Fitting a minibinder to a tetratricopeptide repeat protein

The site on this tetratricopeptide repeat protein from Pseudomonadota is a broad stretch of helices, with greasy and aromatic side chains interrupted by arginines, lysine and acidic residues. A binder has to cover the nonpolar surface without burying those charges unpartnered.

Target sequence: MVNGEQAVLSPDEKELLAGALLGEGLPEEAEEFLHLASETYADSETAERYLRQAQQWAPDHAAVLIGFYRFYFYKGRLKEALEIANRCLEKAARENNMPRDWRRASAQDAVFDRYDEMLPRFFLFTLKGYAYLQMRLGALEESRVAIAKLLELDPTDKIGAKVLLGVLDRIGLEDDA

Starting binder, 68 residues: MNVTLSSLFYLLVPSSRSIYRVFVEEYGDEDIDVEELFADDDDEEEERYANLSFPDSIDVLIELARRR

Predicted structure:
């Protein structure tokens, strides 16, 4: 593990750290269990058990977290998918040296202004997923706060949060007509 | 294998078109210019990866984890 505290992170070093988010080194056991989850997808209990075994070998690896997220999402288990999204947000915040609470993220955080590819994008896309799940779960005010944060951090909307806002605004405005 | 690291992020969120489709199912069709909302060609890559099956998503995740 590189001791990054001694050096100012260049864009190349930030991209290397963002690449480590995925890791080139998913343990062979974790990879095998992900594959088993894939093969047994039709059997939800079995596939979920294999995902948990992959997690035992690589508990915080993005491939495992996103695997759980996609599994829960496709099985309609949106509350569980939301829990995974929160774990991904915490991981992204930790790796960007940001507050654990995404509501406290600021456009003036040096990491966002100088880190425009992997780690900030992981955070932004995960927050977009969070906002969508909250909207689907009926938590419209939570969704709106998350979308507002997305647009604050990403004012040119490179991740496409405006579609979510457009849908949400129409939900809110239907009562006025 | 033309999978890029940015493909990972499309696995985290439904595509813009899928989000719009949920709106239509919940609140009905409207006279909205959907081509104006989705005019960007980048939406095609987003749609491709966001709509992968679970098994295909796992294949992408494993491939990305192996790449340098």
């Amino acid at each position: 593990m590189v001791n990054g505290e001694q050096a100012v992170l260049s864009p190349d070093e930030k991209e290397l750290l963002a690449g480590a988010l995925l890791g080139e080194g998913l343990p062979e056991e974790a990879e095998e269990f992900l594959h088993l989850a894939s093969e047994t997808y039709a059997d939800s209990e079995t596939a979920e058990r294999y995902l948990r075994q992959a997690q035992q070998w690589a508990p915080d690896h993005a491939a495992v977290l996103i695997g759980f997220y996609r599994f829960y999402f496709y099985k309609g288990r949106l509350k569980e998918a939301l829990e995974i999204a929160n774990r991904c947000l915490e991981k992204a915040a930790r790796e960007n040296n940001m507050p654990r609470d995404w509501r406290r993220a600021s456009a003036q955080d040096a990491v966002f202004d100088r880190y425009d590819e992997m780690l900030p994008r992981f955070f932004l896309f995960t927050l977009k997923g969070y906002a969508y799940l909250q909207m689907r779960l009926g938590a419209l005010e939570e969704s709106r706060v998350a979308i507002a944060k997305l647009l604050e951090l990403d004012p040119t909307d490179k991740i496409g949060a405006k579609v979510l806002l457009g849908v949400l605004d129409r939900i809110g405005l239907e009562d006025d007509a | 294998m033309n999978v890029t690291l940015s493909s990972l992020f499309y696995l985290l969120v439904p595509s813009s078109r899928s989000i719009y489709r949920v709106f239509v199912e919940e609140y009905g069709d409207e006279d909205i210019d959907v081509e104006e909302l989705f005019a960007d060609d980048d939406d095609e890559e987003e749609e491709r990866y966001a709509n992968l099956s679970f098994p295909d998503s796992i294949d992408v995740l494993i491939e990305l984890a192996r790449r340098r």

All structures and binding effects here come from computer modelling, not experiment. Each candidate makes substitutions in the best design so far and is compared with it. Because the substitutions come in groups, the reasons offered are inferences.

Are V13W and P55L good or bad for binding? The binder's loop residue Val13 lies against target Phe125, Lys128 and Gly129, and its Pro55, in helix 5, meets target Tyr41.

Prediction: bad. Trp13 reaches target Tyr69 but leaves Lys128, Leu55 trades Tyr41 for Ser38, and the binder's Leu12 loses target Phe125. The bulky indole may crowd its neighbour.

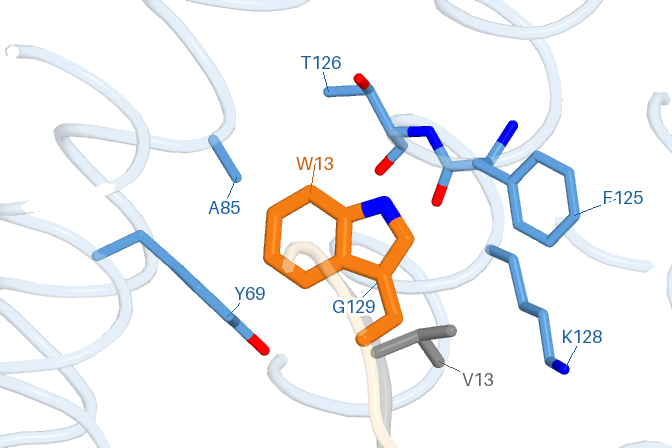
V13W near target Tyr69, Phe125, Lys128 and Gly129, with the old side chain gray, the new one orange and target residues blue. Only one of the repeated predictions is pictured each time, with dashes for its possible hydrogen bonds; a bond that most other predictions lack is treated as absent in the text.

Does the binder hold the target better with L11D, V13Q and L61Y? Besides Val13, these replace Leu11 in helix 1, which touches target Ile66 and Arg70, and Leu61 in helix 5, which touches target Ala63 and Ile66.

Prediction: no, far worse. The model finds no reliable placement for this candidate. Putting charged or polar groups at three nonpolar contacts is a plausible cause.

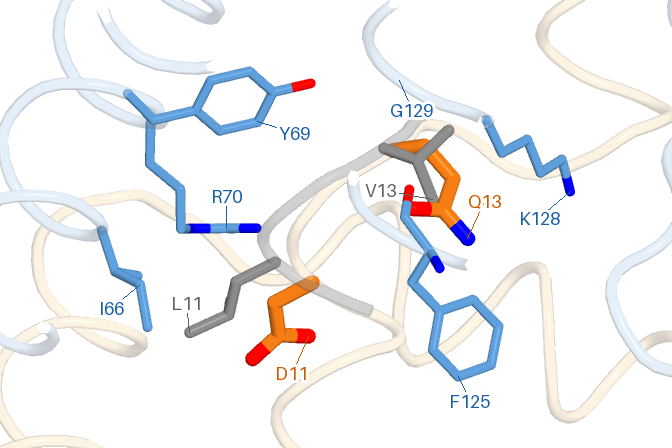
V13Q and L11D with target Ile66, Arg70, Phe125 and Lys128.

Do L11Q, F54Q and L61F make this a better binder? Both leucines change again, along with Phe54 in helix 5, whose ring sits among target Ala37, Ser38, Tyr41, Leu51, Arg70 and Phe71.

Prediction: no, a far worse one. How it would dock is uncertain. Glutamine probably substitutes poorly for the nonpolar side chains at 11 and 54.

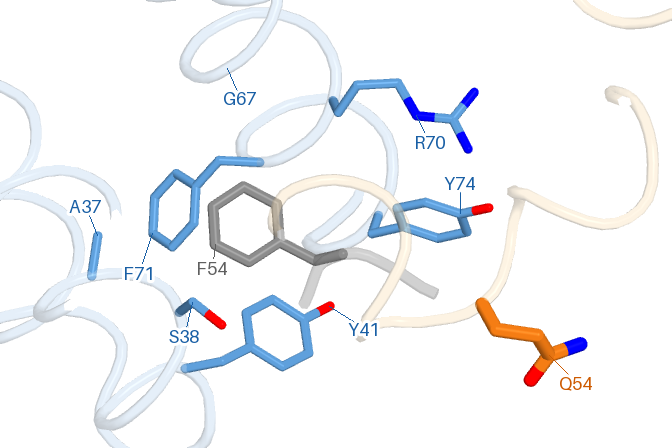
F54Q, laid onto the earlier design's pose, among target Ser38, Tyr41, Arg70 and Phe71.

Would you keep or drop a candidate with L5R, L8I and V13I? In binder helix 1, Leu5 touches target Met118 and Leu8 touches target Leu22 and Ile66; Val13 follows in the loop.

Prediction: either way, as binding hardly shifts, so the starting design stays. Ile8 adds target Leu21 and Ile13 trades Phe125 for Tyr132, while Arg5 only grazes Met118. Modest aliphatic changes seem tolerated at 8 and 13, though gains and losses could be cancelling.

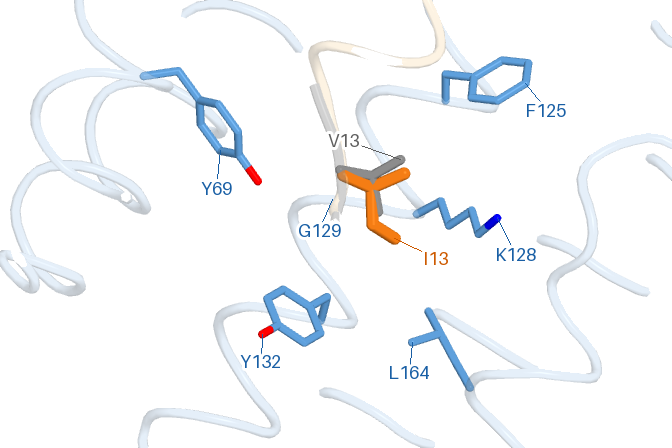
V13I beside target Phe125, Lys128, Gly129 and Tyr132.

Do L11W, F54S and A65L improve binding, or are they a liability? Binder Leu11 and Phe54 flank target Arg70, and Ala65 in helix 5 rests on target Leu26.

Prediction: a serious liability. No dependable bound arrangement emerges. Serine would leave the phenylalanine's pocket largely empty, and the two enlarged side chains may not fit.

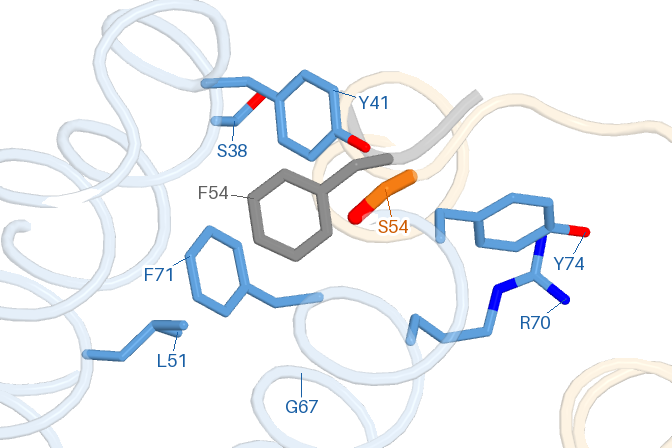
F54S among target Tyr41, Leu51, Arg70 and Phe71.

Are S16D and Y20W good or bad for binding? Both lie in binder helix 2, where Ser16 touches target Val163 and Tyr20 has no steady partner.

Prediction: good, and this becomes the best design so far. Asp16 keeps Val163 and forms a salt bridge with target Lys128, replacing one from binder Glu46. Trp20 covers target Gly166 and Val167, and binder Glu26 pairs with target Arg136. Glycine leaves room on a helix for a broad ring, so either substitution could be helping.

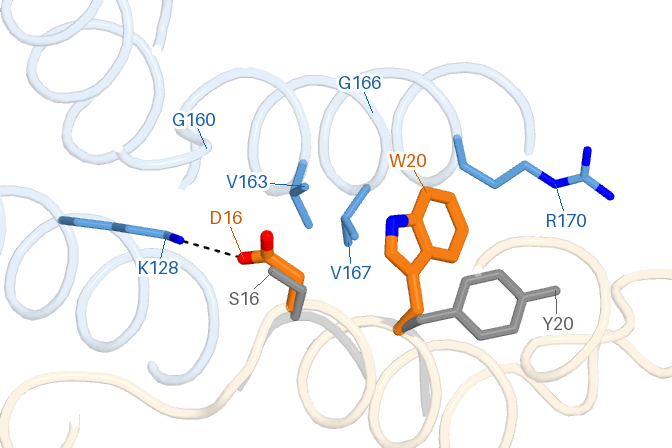
S16D and Y20W with target Lys128, Val163, Gly166 and Val167.

Does the binder hold the target better with P14V, Y27G, A50Q and S57F? Its Pro14 touches target Phe73 and Tyr132, and its Tyr27 touches target Ile171. The Ala50 backbone hydrogen-bonds to target Arg70 and Tyr74, and Ser57 also bonds to Arg70.

Prediction: no, far worse. Val14 keeps the proline's partners, but Gly27 loses steady contact, and neither Gln50 nor Phe57 retains those hydrogen bonds. Disturbing the surroundings of Arg70 while removing a ring from helix 2 probably accounts for the loss.

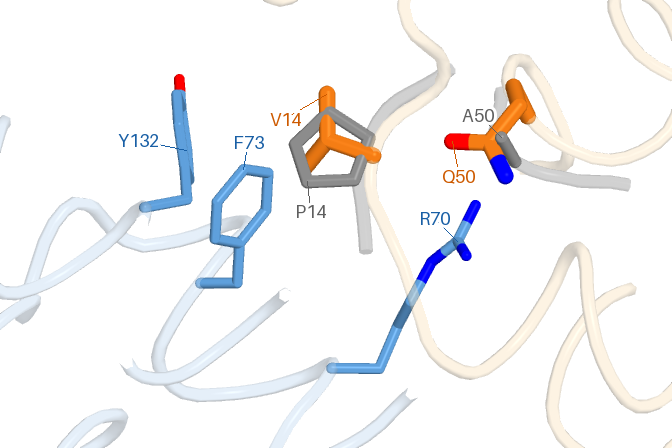
P14V and A50Q with target Arg70, Phe73 and Tyr132.

Do L5S, I19P and I32T make this a better binder? Its Leu5 meets target Met118, Ile19 in helix 2 meets target Tyr132 and Leu164, and the loop residue Ile32 meets target Arg170.

Prediction: no, a worse one. The binder shifts and the Asp16 salt bridge disappears. Ser5 hydrogen-bonds to target Glu15, but Pro19 only brushes the surface and Thr32 has no lasting partner. Proline lacks a backbone NH and may distort helix 2.

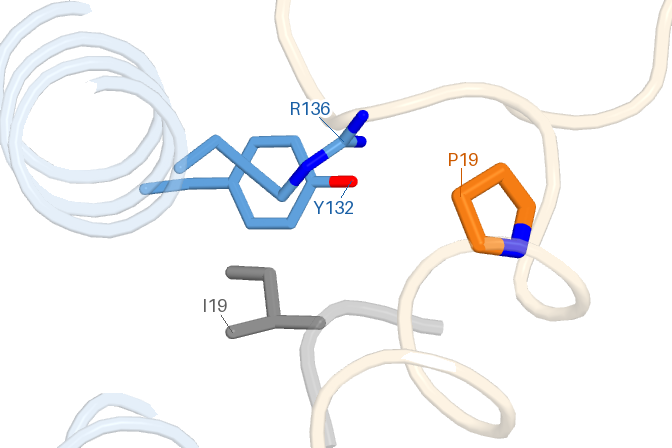
I19P near target Tyr132 and Arg136, with the old binder laid onto the new pose.

Would you keep or drop a candidate with V22T, F23Y and Y49F? In binder helix 2, Val22 touches target Arg136 and Phe23 touches target Val167, Arg170 and Ile171. Tyr49, in helix 4, just skims target Arg70.

Prediction: keep it; binding improves, and all three substitutions carry forward. Each keeps the same partners, while binder Tyr27 gains target Glu174. Hydroxyl groups may suit the arginine-rich surroundings of 22 and 23, but the contacts do not clearly explain the gain.

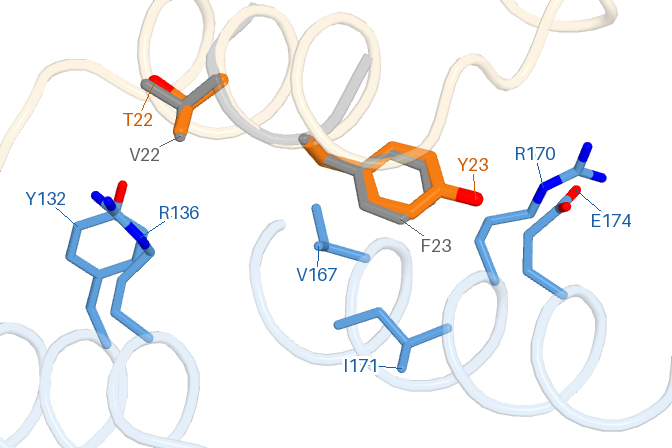
F23Y and V22T with target Arg136, Val167, Arg170 and Ile171.

Do Y10W, L52V, I58N and R67Q improve binding, or are they a liability? Binder Tyr10 grazes target Arg70, the Leu52 backbone bonds to target Arg70 and Tyr74, and Ile58 lies on target Leu34 and Ser38. Binder Arg67 sits near the like charge of target Lys14.

Prediction: a large liability. Trp10 gains target Phe125 and Gln67 removes the repulsion, but Val52 loses the Tyr74 bond. Asn58 hydrogen-bonds to Ser38 and the Leu34 backbone, which may not repay the lost nonpolar packing, since polar groups must shed water to bond.

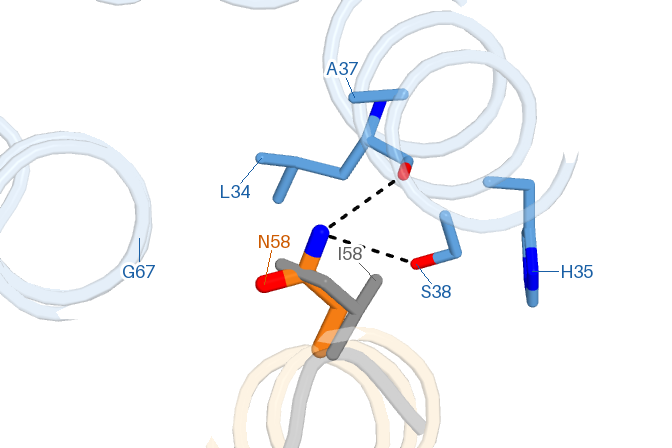
I58N beside target Leu34, His35 and Ser38.

Are N2K, F9L, A50G and R68Q good or bad for binding? Binder Asn2 has no steady partner, and Phe9 in helix 1 nestles among target Met118, Arg121, Phe122 and Phe125. The Ala50 backbone bonds to target Arg70 and Tyr74, while the terminal Arg68 grazes target Gly25.

Prediction: good, and all four enter the best design so far. Leu9 keeps the ring's partners, Gln68 settles against target Leu22 and Gly23, and binder Leu8 and Tyr10 regain target Leu22 and Phe125. Lys2 stays free and Gly50 makes only light contact, so the bonds from position 50 appear dispensable. The smaller leucine may let helix 1 seat better.

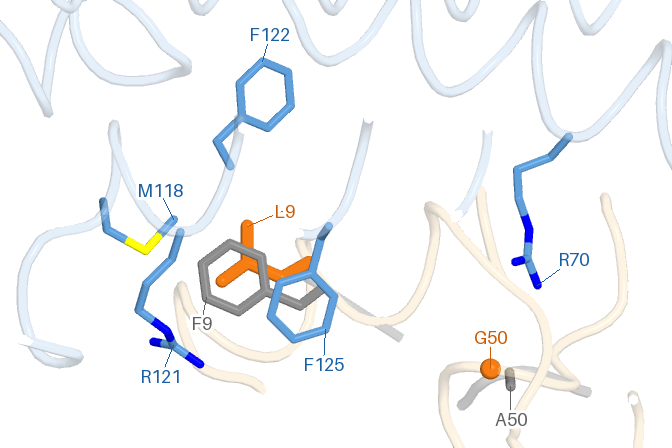
F9L and A50G with target Arg70, Met118, Phe122 and Phe125.

Does the binder hold the target better with V13F, D16L, W20Y and S57M? Its Val13 touches target Lys128 and Gly129, and Asp16 pairs with that lysine. Its Trp20 covers target Gly166, Val167 and Arg170 and bonds to the Val163 backbone, while Ser57 bonds to target Arg70.

Prediction: no, far worse. Phe13 loses Gly129, Leu16 cannot form the salt bridge, Tyr20 covers less, and neither it nor Met57 keeps the old hydrogen bond. Binder Leu11 also loses its packing. The lost polar pairings probably matter, and aromatics again seem ill suited to 13.

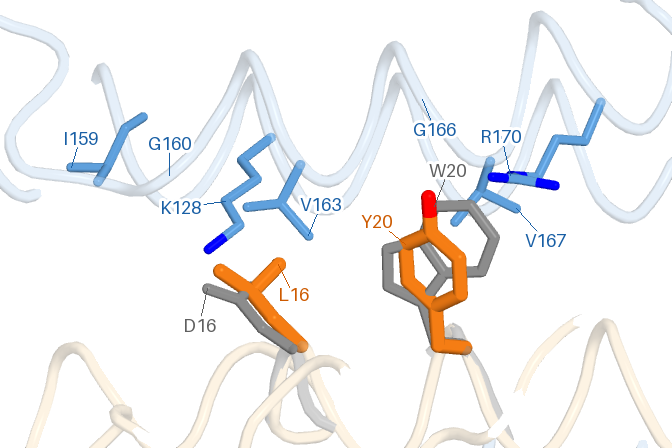
W20Y and D16L with target Lys128, Val163, Gly166, Val167 and Arg170.

Do L12V, Y23W and L52N make this a better binder? Its Leu12 sits against target Ile66, Phe122 and Phe125, Tyr23 lies along target Val167, Arg170 and Ile171, and the Leu52 backbone bonds to target Arg70 and Tyr74.

Prediction: no, a worse one. All three keep their partners and add contacts, although binder Tyr27 loses Ile171. The contacts alone do not explain the result; valine's weaker taste for helices may contribute.

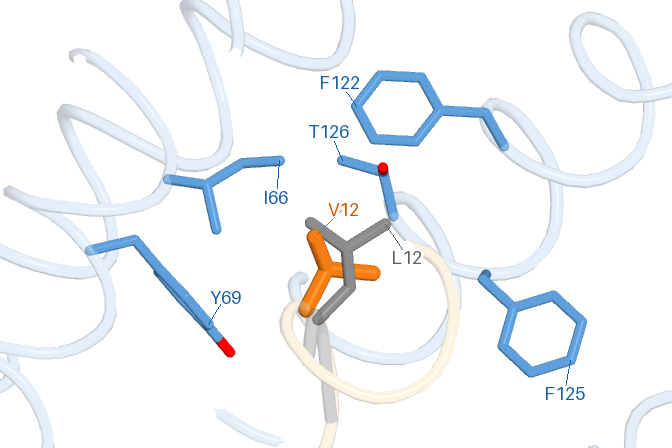
L12V among target Ile66, Phe122, Phe125 and Thr126.

Would you keep or drop a candidate with L9I, E46P and A65G? Binder Leu9 occupies the patch around target Phe122, Glu46 in helix 4 skims target Lys128, and Ala65 rests on target Leu26.

Prediction: drop it; binding suffers. Ile9 keeps the same partners, Pro46 has no steady one, and Gly65 makes a backbone hydrogen bond to Leu26. Binder Ser6 loses its bond to target Arg121. Proline and glycine may weaken their helices, and isoleucine may shift helix 1.

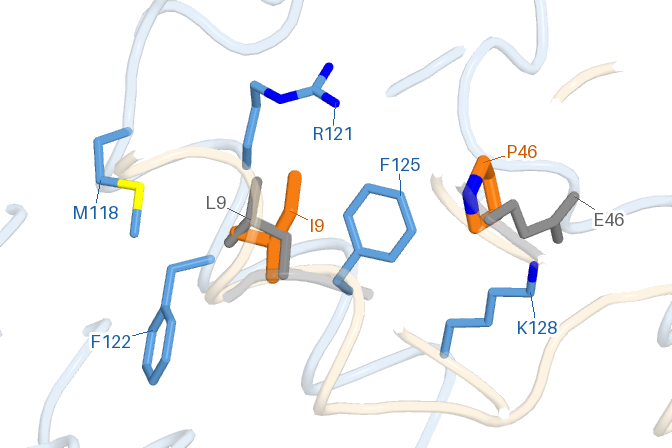
L9I and E46P with target Met118, Arg121, Phe122, Phe125 and Lys128.

Do L12R, E26V, P55T and Q68G improve binding, or are they a liability? Binder Leu12 fills the space by target Ile66, Phe122 and Phe125, and Glu26 now only brushes target Arg136. Binder Pro55 meets target Tyr41, and Gln68 meets target Leu22 and Gly23.

Prediction: a severe liability. Arg12 leaves the nonpolar pocket and lands near the like charge of target Arg70, probably the main cost. Thr55 moves to target Ser38, while Val26 and Gly68 contribute little contact.

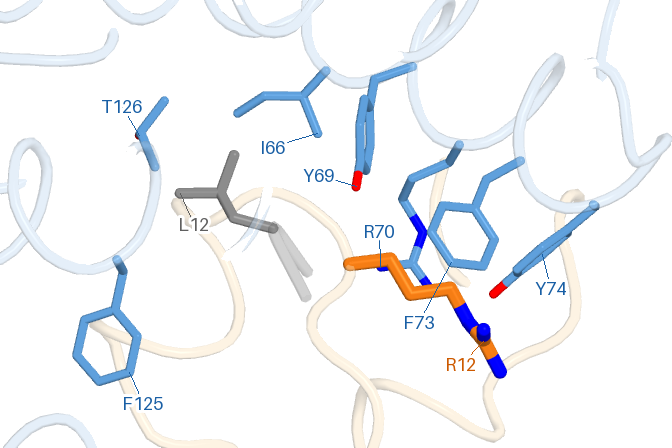
L12R with target Ile66, Arg70, Phe73, Tyr74 and Phe125.

Are L5H, L11G, L61I and L64E good or bad for binding? These binder leucines touch, respectively, target Met118, Ile66 with Arg70, Ala63 with Ile66, and Leu22.

Prediction: very bad. Ile61 keeps its partners, but His5 and Gly11 make only glancing contact and Glu64 has no steady partner. Stripping nonpolar cover from both helices is the likely cause.

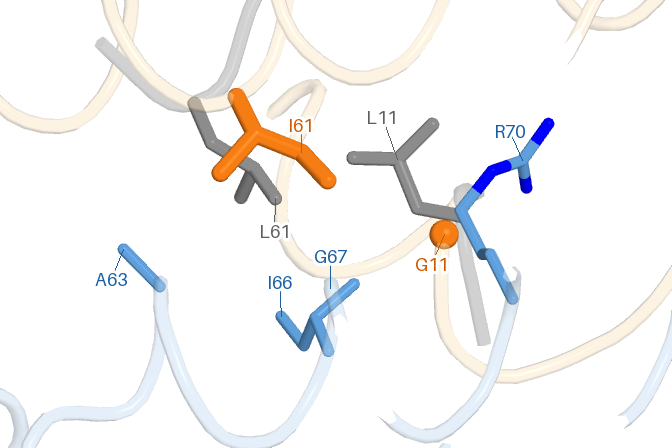
L61I and L11G with target Ala63, Ile66 and Arg70.

Does the binder hold the target better with L11T, W20L and F54W? Its Leu11 spans target Ile66 and Arg70, Trp20 spreads over the target helix around Val167, and Phe54 fills the pocket by target Tyr41 and Phe71.

Prediction: no, far worse. Thr11 loses Ile66, and Leu20 retains only Val167. Trp54 adds target Tyr74 and a bond to the Gly67 backbone, but any benefit seems outweighed by the smaller side chains at 11 and 20.

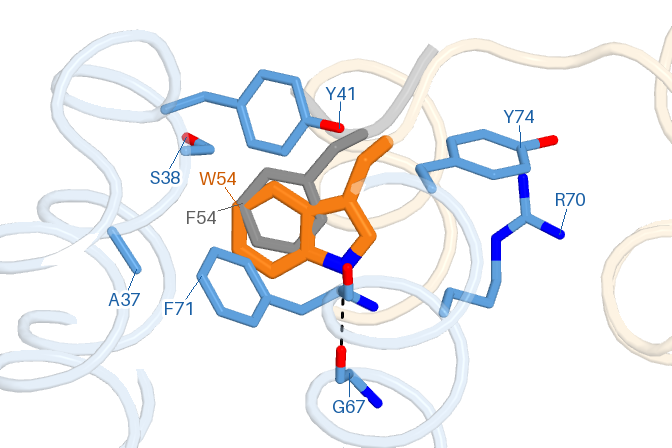
F54W among target Tyr41, Gly67, Arg70, Phe71 and Tyr74.

The best design overall carries N2K, F9L, S16D, Y20W, V22T, F23Y, Y49F, A50G and R68Q. Its interface is modelled with confidence, and it is predicted to bind far better than the start.

Final binder: MKVTLSSLLYLLVPSDRSIWRTYVEEYGDEDIDVEELFADDDDEEEERFGNLSFPDSIDVLIELARRQ

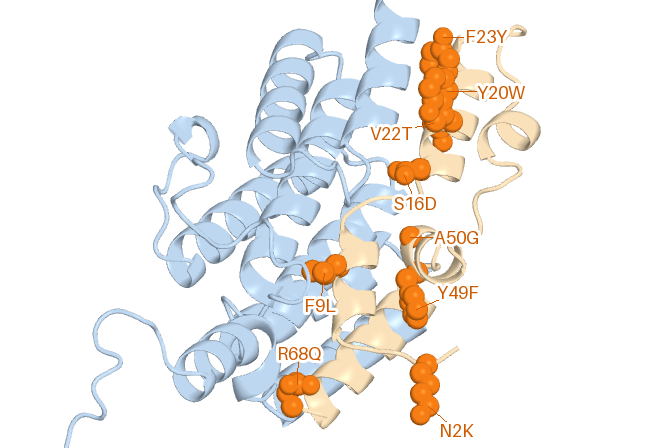
The final complex, with the target pale blue, the binder pale orange and side chains that differ from the start as orange spheres.

The predictions favor a nonpolar centre: binder leucines at 9, 11, 12 and 61 over the target surface around Ile66, Phe122 and Phe125, a small aliphatic residue at 13, Phe54 in the pocket by target Tyr41 and Phe71, and Ile58 on target Leu34. Every candidate that replaces Leu11 or Phe54 is predicted to be far worse, though none changes either alone.

Along helix 2, they favor Asp16 facing target Lys128, Trp20 over target Gly166 and Val167, and tyrosines at 23 and 27 by target Ile171. Target Arg70 is best served by hydrogen bonds from Ser57 and the backbone of binder residues 11 and 52. They disfavor charged or polar groups in the nonpolar centre, aromatics at 13, new prolines within helices, and giving up close packing for extra hydrogen bonds.